The target is a hemerythrin-like domain-containing protein.

Target sequence: MVSGPGLKQVDSHAAIHEAALSEARELNDILTQLLKDEQKEKALEIAYITVEHWETRTLRHAEAEENGLYKDLVEESPELENDVIALTRDHNTMRYFVKKIKETLENEGINDEVLQQFHALVHVDMFHNLEEERILPHH

Starting minibinder: EEEEEEEEEAERLRKRIRRLQAVMEYLRSRAKSASSSNSKYLRRLRRLIALLRRFAARYARALRR

Backbone model:
């Protein structure tokens, strides 16, 4: 079964990205409340779920884009190669944050720094999605 | 050995479900103490319910394999 048809159409592709981003924002909101309430054990569990969200629903999607959509785009429109490199750089930045967050959770547990890094992921992904939609053909 | 990996996955999912239920109960209790159905607390609870459904489905699949 191929990756979902949304990877090949801008409107469906954008909807997939927005749904994943909305879930990440809601998880961050729950984390914020749990940390404010000093519920660190519960916050840690939500933090692991948030990491899994980024690894499976967002970065798996990014991997599929890099191996499919982005290659097709450059093949059809070689002038977009630098744009695709920049889009891929955004994905690598997100991978770095996820790796850093996992290290902190294992070594120190959940804290405000981890929460800030989850917020950073949201901002990077939001900027990335806007740039991607600008570059991808609409239809 | 594949069966052992599936049983470990099922056990991890069972623990996650239990812990997520504890988060839900905490947030539900906090909403009652705030003496209002704060729309943020309802949104948080709806997100947690969606996660529980997702993990429960994964758990059921792990048991059937």
């Amino acid at each position: 079964m191929v990756s979902g048809p949304g990877l090949k159409q801008v409107d469906s592709h954008a909807a997939i990205h927005e749904a994943a981003l909305s879930e990440a924002r809601e998880l961050n909101d729950i984390l914020t409340q749990l940390l404010k309430d000093e519920q660190k054990e519960k916050a840690l569990e939500i933090a692991y779920i948030t990491v899994e969200h980024w690894e499976t629903r967002t970065l798996r999607h990014a991997e599929a884009e890099e191996n499919g959509l982005y290659k097709d785009l450059v093949e059809e429109s070689p002038e977009l190669e630098n744009d695709v490199i920049a889009l891929t750089r955004d994905h690598n930045t997100m991978r770095y944050f996820v790796k850093k967050i996992k290290e902190t959770l294992e070594n120190e547990g959940i804290n405000d720094e981890v929460l800030q890094q989850f917020h950073a992921l949201v901002h990077v992904d939001m900027f990335h999605n806007l740039e991607e939609e600008r570059i991808l053909p609409h239809h | 050995e594949e069966e052992e990996e599936e049983e470990e996955e099922a056990e991890r999912l069972r623990k996650r479900i239990r812990r997520l239920q504890a988060v839900m109960e905490y947030l539900r209790s906090r909403a009652k103490s705030a003496s209002s159905s704060n729309s943020k607390y309802l949104r948080r609870l709806r997100r947690l319910i969606a996660l529980l459904r997702r993990f429960a489905a994964r758990y059921a699949r792990a048991l059937r394999r």

All structures and binding effects described here are computed, not measured, and may be mistaken.

## Mutant 1: positions 26 and 44

The binder's edits are Y to E at position 26, in helix 1, and R to N at position 44, in helix 2. In the parent (the best design so far), Y26 lies against target L34, D37, Q39 and K42 and hydrogen-bonds to D37. R44 forms a salt bridge with target D29, contacts I30 and hydrogen-bonds to Q33.

The pair is predicted to be strongly deleterious, and no reliable binding pose emerges. Replacing a ring with an acid beside target D37 could be responsible, as could shortening residue 44.

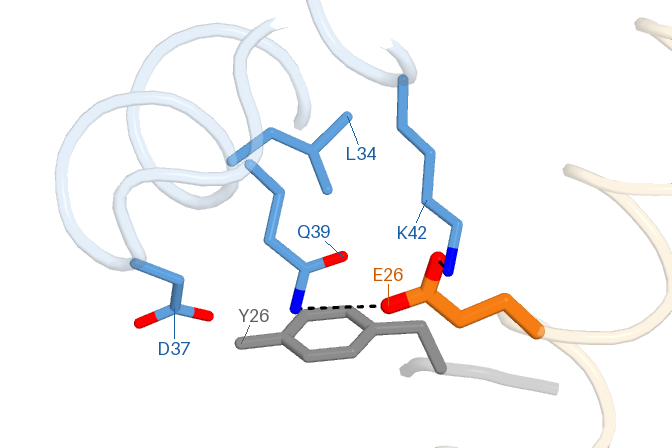
Y to E at position 26 near target L34, D37, Q39 and K42, with the old side chain gray, the new one orange and the target blue. The close-ups each come from a single predicted structure, whose polar contacts are dashed; the discussion ignores those that don't recur across predictions.

## Mutant 2: positions 43 and 44

R to A at position 43 alters a residue resting on target E26, while R to M at position 44 uncharges the partner of target D29.

This mutant ranks worse. A43 makes no lasting contact, and M44 still meets target I30 and Q33 but loses arginine's polar bonds. Salt bridges to target E23 and E45 also disappear, and new hydrogen bonds from binder K40 and Y41 apparently cannot compensate.

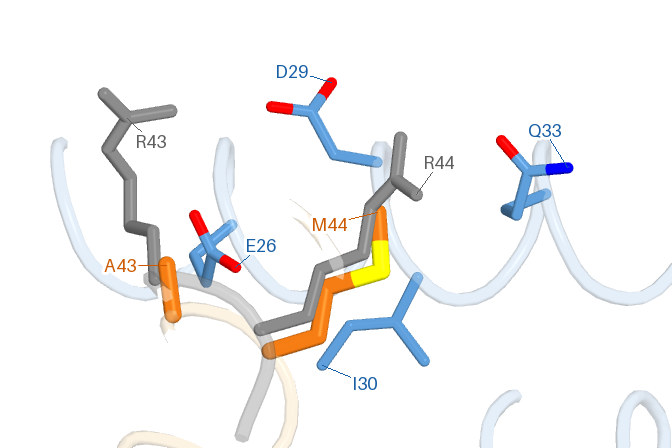
R to A at position 43 and R to M at position 44, with target E26, D29, I30 and Q33.

## Mutant 3: positions 23 and 43

V to F at position 23 enlarges a residue that sits against target K42 and I46. It comes with R to Y at position 43, beside target E26.

The predicted effect is sharply negative, and the binder cannot be placed with confidence. A ring may be too bulky for valine's space, though the edit at 43 could also contribute.

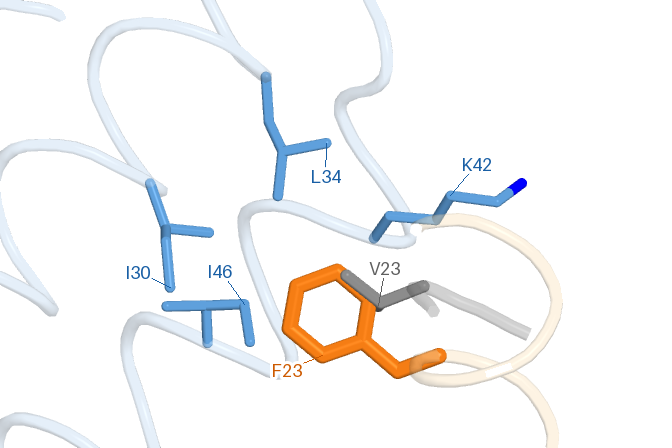
V to F at position 23, overlaid on the parent's pose, with target I30, L34, K42 and I46.

## Mutant 4: positions 16 and 19

Helix 1 receives R to K at position 16 and R to Q at position 19. Both arginines pair with target E45, and R16 also reaches E52 and lies on I49.

The mutant ranks far worse and has no dependable pose. Glutamine has no charge, and lysine lacks arginine's broad, forked tip, so the hold on these glutamates plausibly suffers.

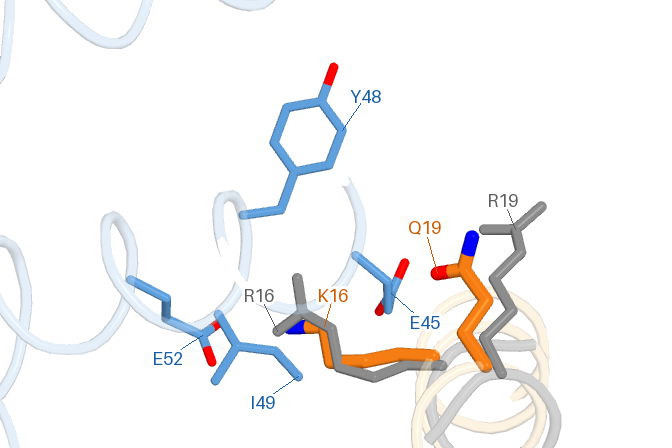
R to K at position 16 and R to Q at position 19, overlaid on the parent's pose, with target E45, Y48, I49 and E52.

## Mutant 5: positions 20 and 44

L to D at position 20 changes a residue covering target I49. R to K at position 44 keeps a positive charge by target D29, I30 and Q33.

Together they are predicted to be highly damaging, leaving the pose uncertain. Aspartate is the likelier cause, since burying a charge against isoleucine is costly.

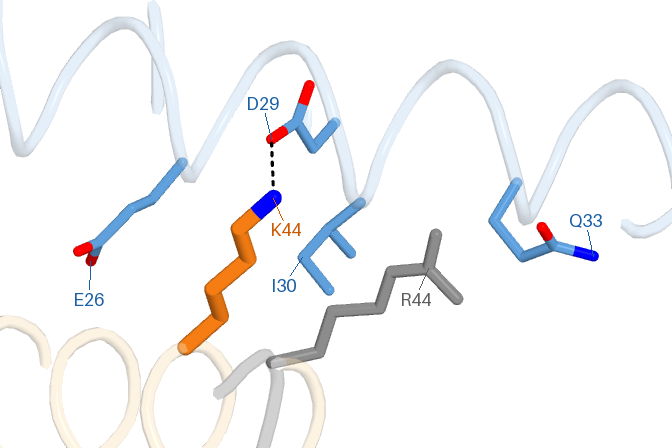
R to K at position 44, with target E26, D29, I30 and Q33.

## Mutant 6: positions 20 and 26

L to V at position 20 shortens the side chain on target I49, and Y to N at position 26 removes the ring from target L34, D37, Q39 and K42.

Again the ranking falls steeply, with no convincing pose. Both replacements are smaller and may leave gaps in the packing.

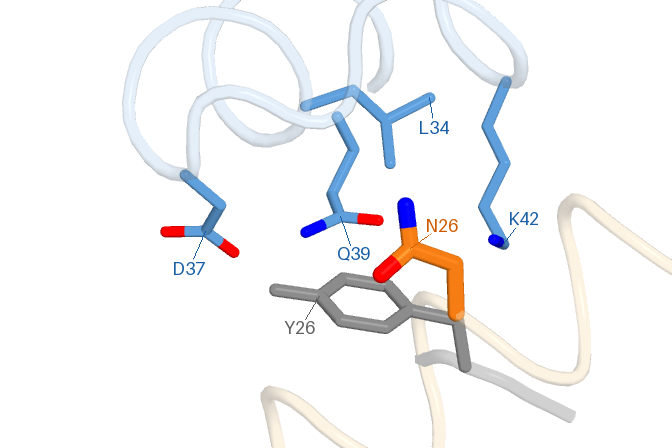
Y to N at position 26, overlaid on the parent's pose, with target L34, D37, Q39 and K42.

## Mutant 7: positions 30 and 49

R to K at position 30 modifies the salt bridge partner of target D37. I to V at position 49 trims a binder residue with no regular target contact.

The combination is predicted to be neutral, and the parent is kept. K30 only grazes D37 and V49 stays out of the interface, suggesting that this salt bridge contributes little.

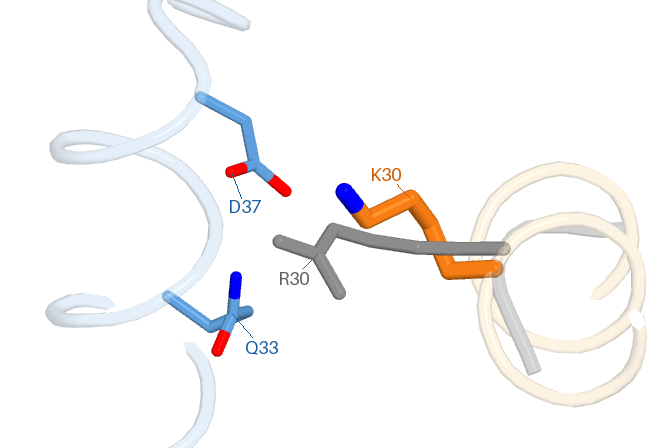
R to K at position 30, with target Q33 and D37.

## Mutant 8: positions 16 and 20

The edits are R to H at position 16 and L to T at position 20. Both original residues touch target I49, and R16 also bridges E45 and E52.

The predicted effect is strongly negative, and the binder shifts. H16 keeps only a hydrogen bond to target E52, while T20 hardly reaches I49. Binder R12 picks up E52, but the shorter, polar replacements probably give up too much of the grip around I49.

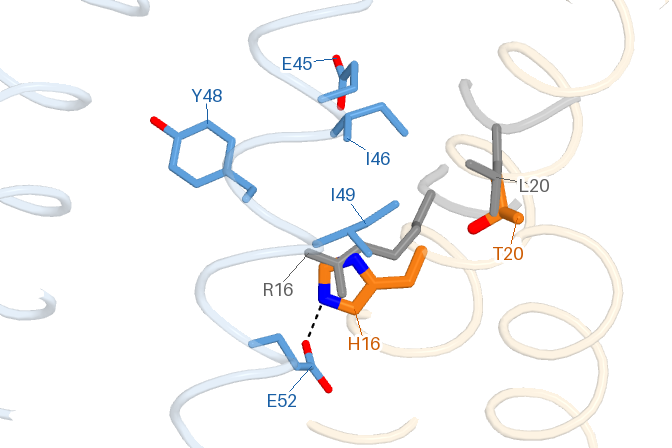
R to H at position 16 and L to T at position 20, with target E45, I46, Y48, I49 and E52.

## Mutant 9: positions 51 and 58

Helix 2 takes L to S at position 51, which contacts target I49, and R to Y at position 58, which pairs with target E52.

This mutant ranks much worse and yields no trustworthy pose. It sacrifices both a hydrophobic contact and a charge pair, and either loss could explain the result.

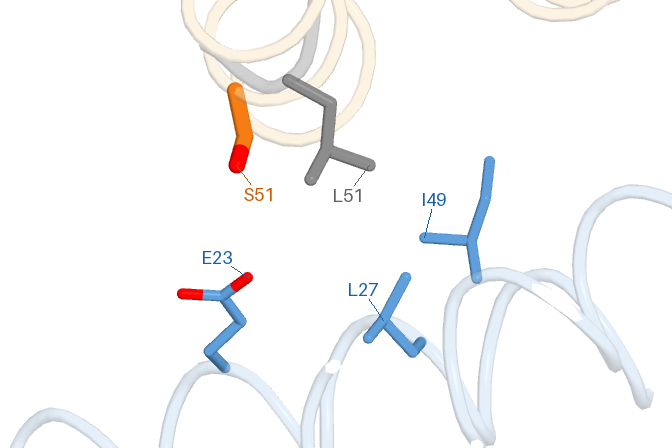
L to S at position 51, overlaid on the parent's pose, with target E23, L27 and I49.

## Mutant 10: positions 26 and 54

Y to F at position 26 removes the hydroxyl from the residue bonded to target D37. R to K at position 54 changes a residue paired with target E23 and close to the like-charged R57.

These conservative edits are predicted to be very damaging. K54 retains E23, and F26 retains target L34, Q39 and K42 but loses D37. The pose shifts, pulling binder R43 and R44 off their packing partners. The hydroxyl may help position the binder, although its effect is not isolated.

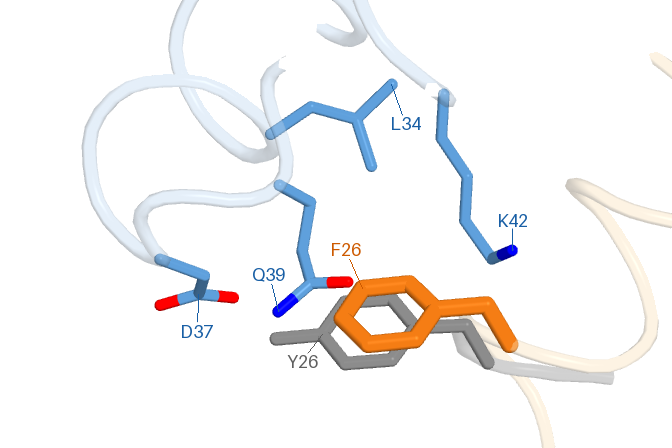
Y to F at position 26, with target L34, D37, Q39 and K42.

## Mutant 11: positions 23 and 44

V to I at position 23 adds a carbon next to target K42 and I46. It accompanies R to K at position 44, which faces target D29, I30 and Q33.

The pair is predicted to be beneficial and becomes the new parent. I23 extends its packing to target L34 and E45, whereas K44 only brushes Q33. Elsewhere, binder R12 gains a salt bridge to target E52 and Y41 a hydrogen bond to Q33, while some other contacts lapse. Isoleucine probably fills its space better than valine, but the gain belongs to the pair.

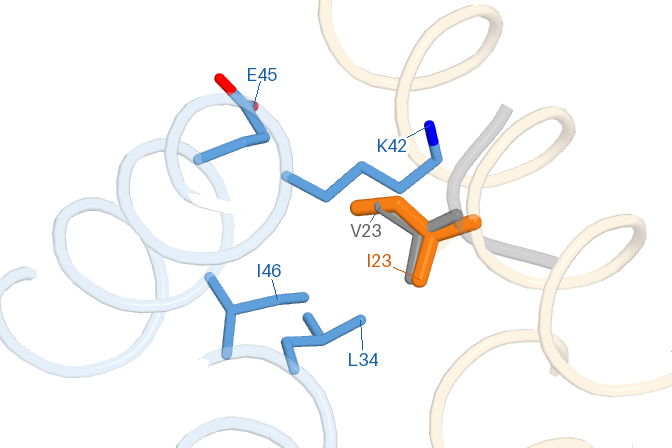
V to I at position 23, with target L34, K42, E45 and I46.

## Mutant 12: positions 16 and 30

R to E at position 16 reverses the charge facing target E45 and E52. R to K at position 30 again alters the partner of target D37.

The mutant ranks far below the new parent, with no credible pose. Since K30 was tolerated earlier, repulsion between E16 and the target's glutamates is the likely reason.

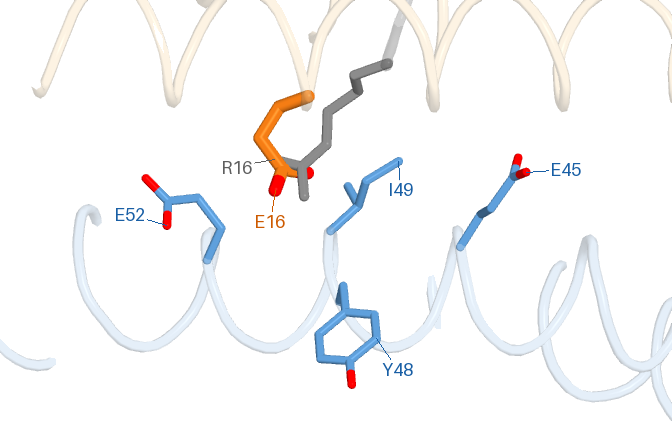
R to E at position 16, with target E45, Y48, I49 and E52.

## Mutant 13: positions 41 and 54

Y to F at position 41 changes a residue that rests on and hydrogen-bonds to target Q33. R to W at position 54 replaces one that now pairs with target E23 and E26.

The predicted effect is heavily negative. F41 still lies on Q33, but W54 merely skims target R57, and binder R12 and R58 lose salt bridges too. Withdrawing a positive charge from this acidic patch seems the larger cost.

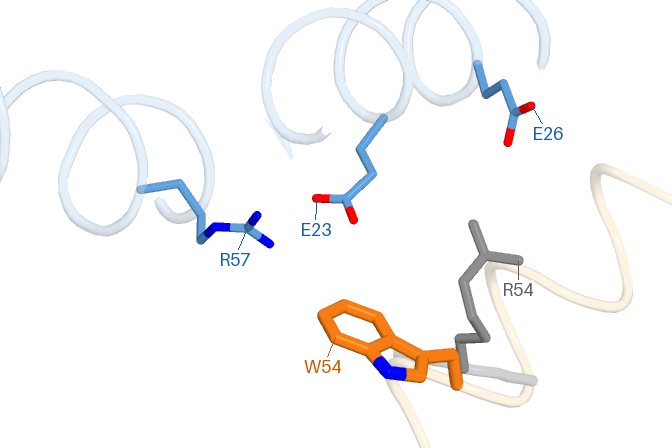
R to W at position 54, with target E23, E26 and R57.

## Mutant 14: positions 23 and 59

I to Y at position 23 puts a ring among target L34, K42, E45 and I46. Y to L at position 59 removes a hydrogen bond donor to target E52.

The edits are predicted to be severely deleterious, and the pose is unresolved. As with phenylalanine, crowding at 23 is plausible, though the lost hydrogen bond may matter as well.

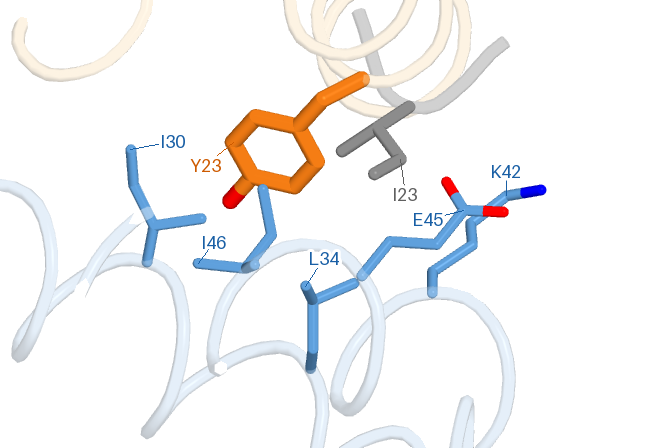
I to Y at position 23, with target I30, L34, K42, E45 and I46.

## Mutant 15: positions 41 and 48

Y to F at position 41, the partner of target Q33, returns alongside L to F at position 48, which lies on target D29 and I30.

This combination is predicted to be advantageous, and both edits pass into the parent. F41 nearly leaves Q33, but F48 now covers it along with D29 and I30. Binder L52 and F55 add packing on target I46 and H53, respectively, while R54 loses target E26. The broader ring at 48 likely suits this stretch of target helix. The result also points to W54 as the main liability in mutant 13.

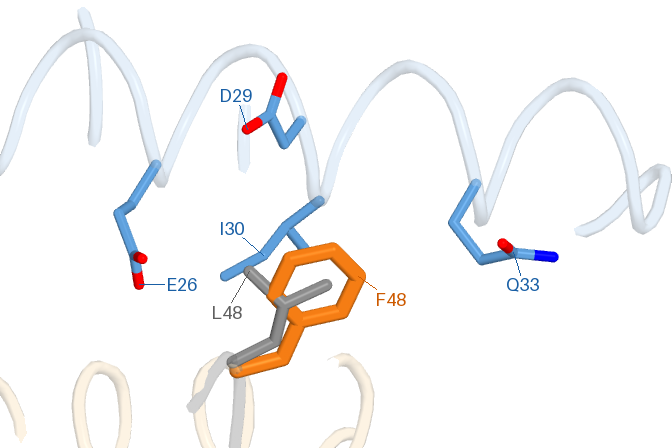
L to F at position 48, with target E26, D29, I30 and Q33.

## Mutant 16: positions 16 and 47

R to L at position 16 uncharges the residue spanning target E45, I49 and E52. R to E at position 47 reverses the charge paired with target E26.

The ranking drops a long way. L16 scarcely touches I49 and E52, and E47 finds no stable partner. Both edits remove salt bridges, probably making the binder a poorer match for this acidic surface.

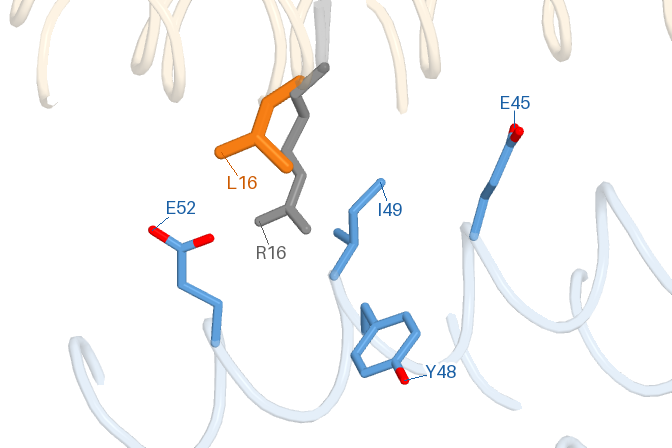
R to L at position 16, with target E45, Y48, I49 and E52.

## Mutant 17: positions 20 and 59

L to F at position 20 enlarges the residue on target I49. Y to F at position 59 takes the hydroxyl from a residue touching and hydrogen-bonding to target E52.

The mutant is predicted to be strongly damaging, even though F20 spreads across target E45, I46 and I49. F59 moves from E52 to I49, and binder R12 and R54 lose salt bridges. The extra bulk may disturb the fit, or the hydroxyl may be needed; more packing does not guarantee a better design.

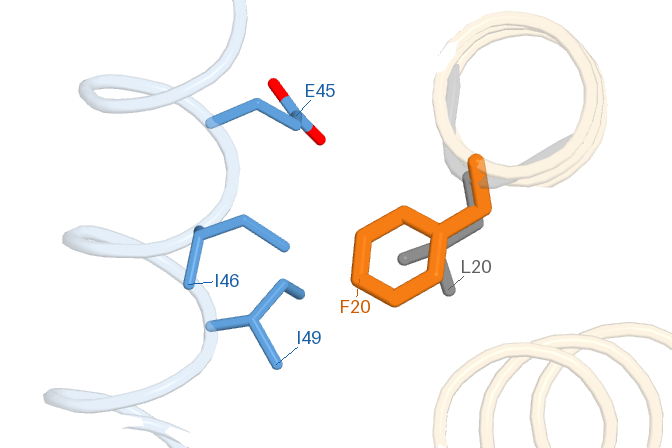
L to F at position 20, with target E45, I46 and I49.

## Mutant 18: positions 42 and 51

L to I at position 42 changes a residue outside the interface. L to V at position 51 shortens one that now contacts target E23, E26 and L27.

The edits are predicted to be tolerated, ranking about level with the parent, which stays. I42 remains away from the target, and V51 settles on target E26 and I30. A smaller hydrophobic residue can apparently find equivalent packing here.

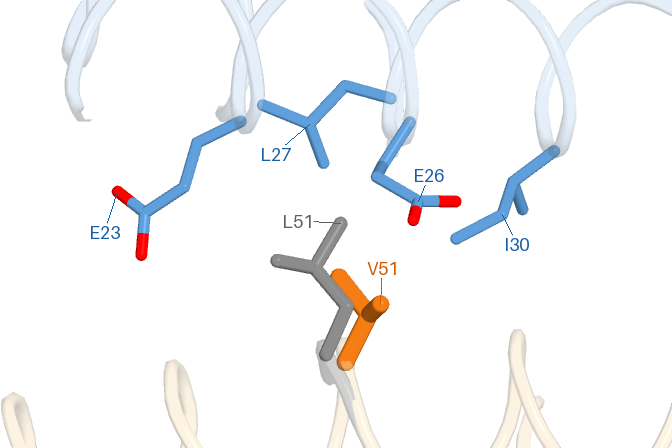
L to V at position 51, with target E23, E26, L27 and I30.

## The resulting design

Mutant 15 is the best overall and ranks far better than the start, with a confidently predicted interface. It carries V to I at position 23, Y to F at position 41, R to K at position 44 and L to F at position 48.

Final sequence: EEEEEEEEEAERLRKRIRRLQAIMEYLRSRAKSASSSNSKFLRKLRRFIALLRRFAARYARALRR

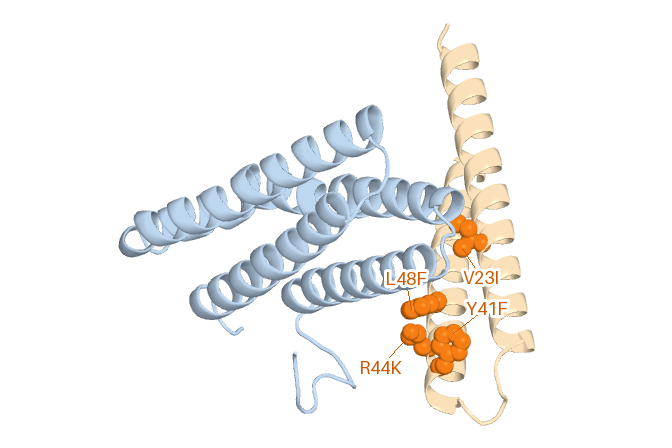
The final complex, with the target pale blue, the binder pale orange and the side chains that differ from the start as orange spheres.

## What this target wants

The predictions favor hydrophobic packing on target L27, I30, I46 and I49, bordered by positive side chains that meet the target's acids. Because edits came in pairs, the preference at any one position is an inference.

On binder helix 1, they favor arginine at 16 for target E45 and E52, supported by R12 and R19. They also favor leucine at 20, isoleucine at 23 and tyrosine at 26, whose ring packs while its hydroxyl can bond to target D37. On helix 2, they favor phenylalanine at 48 and hydrophobic residues at 51, 52 and 55. Arginines at 47, 54 and 58 serve target E23 and E26, and tyrosine at 59 serves E52. Positions 30, 41, 42, 44, 49 and 51 appear to accept conservative changes.

The predictions argue against rings at 23, smaller, polar or bulkier replacements at 20, loss of the tyrosine at 26, and neutral or acidic residues in place of the arginines at 16, 47 and 54.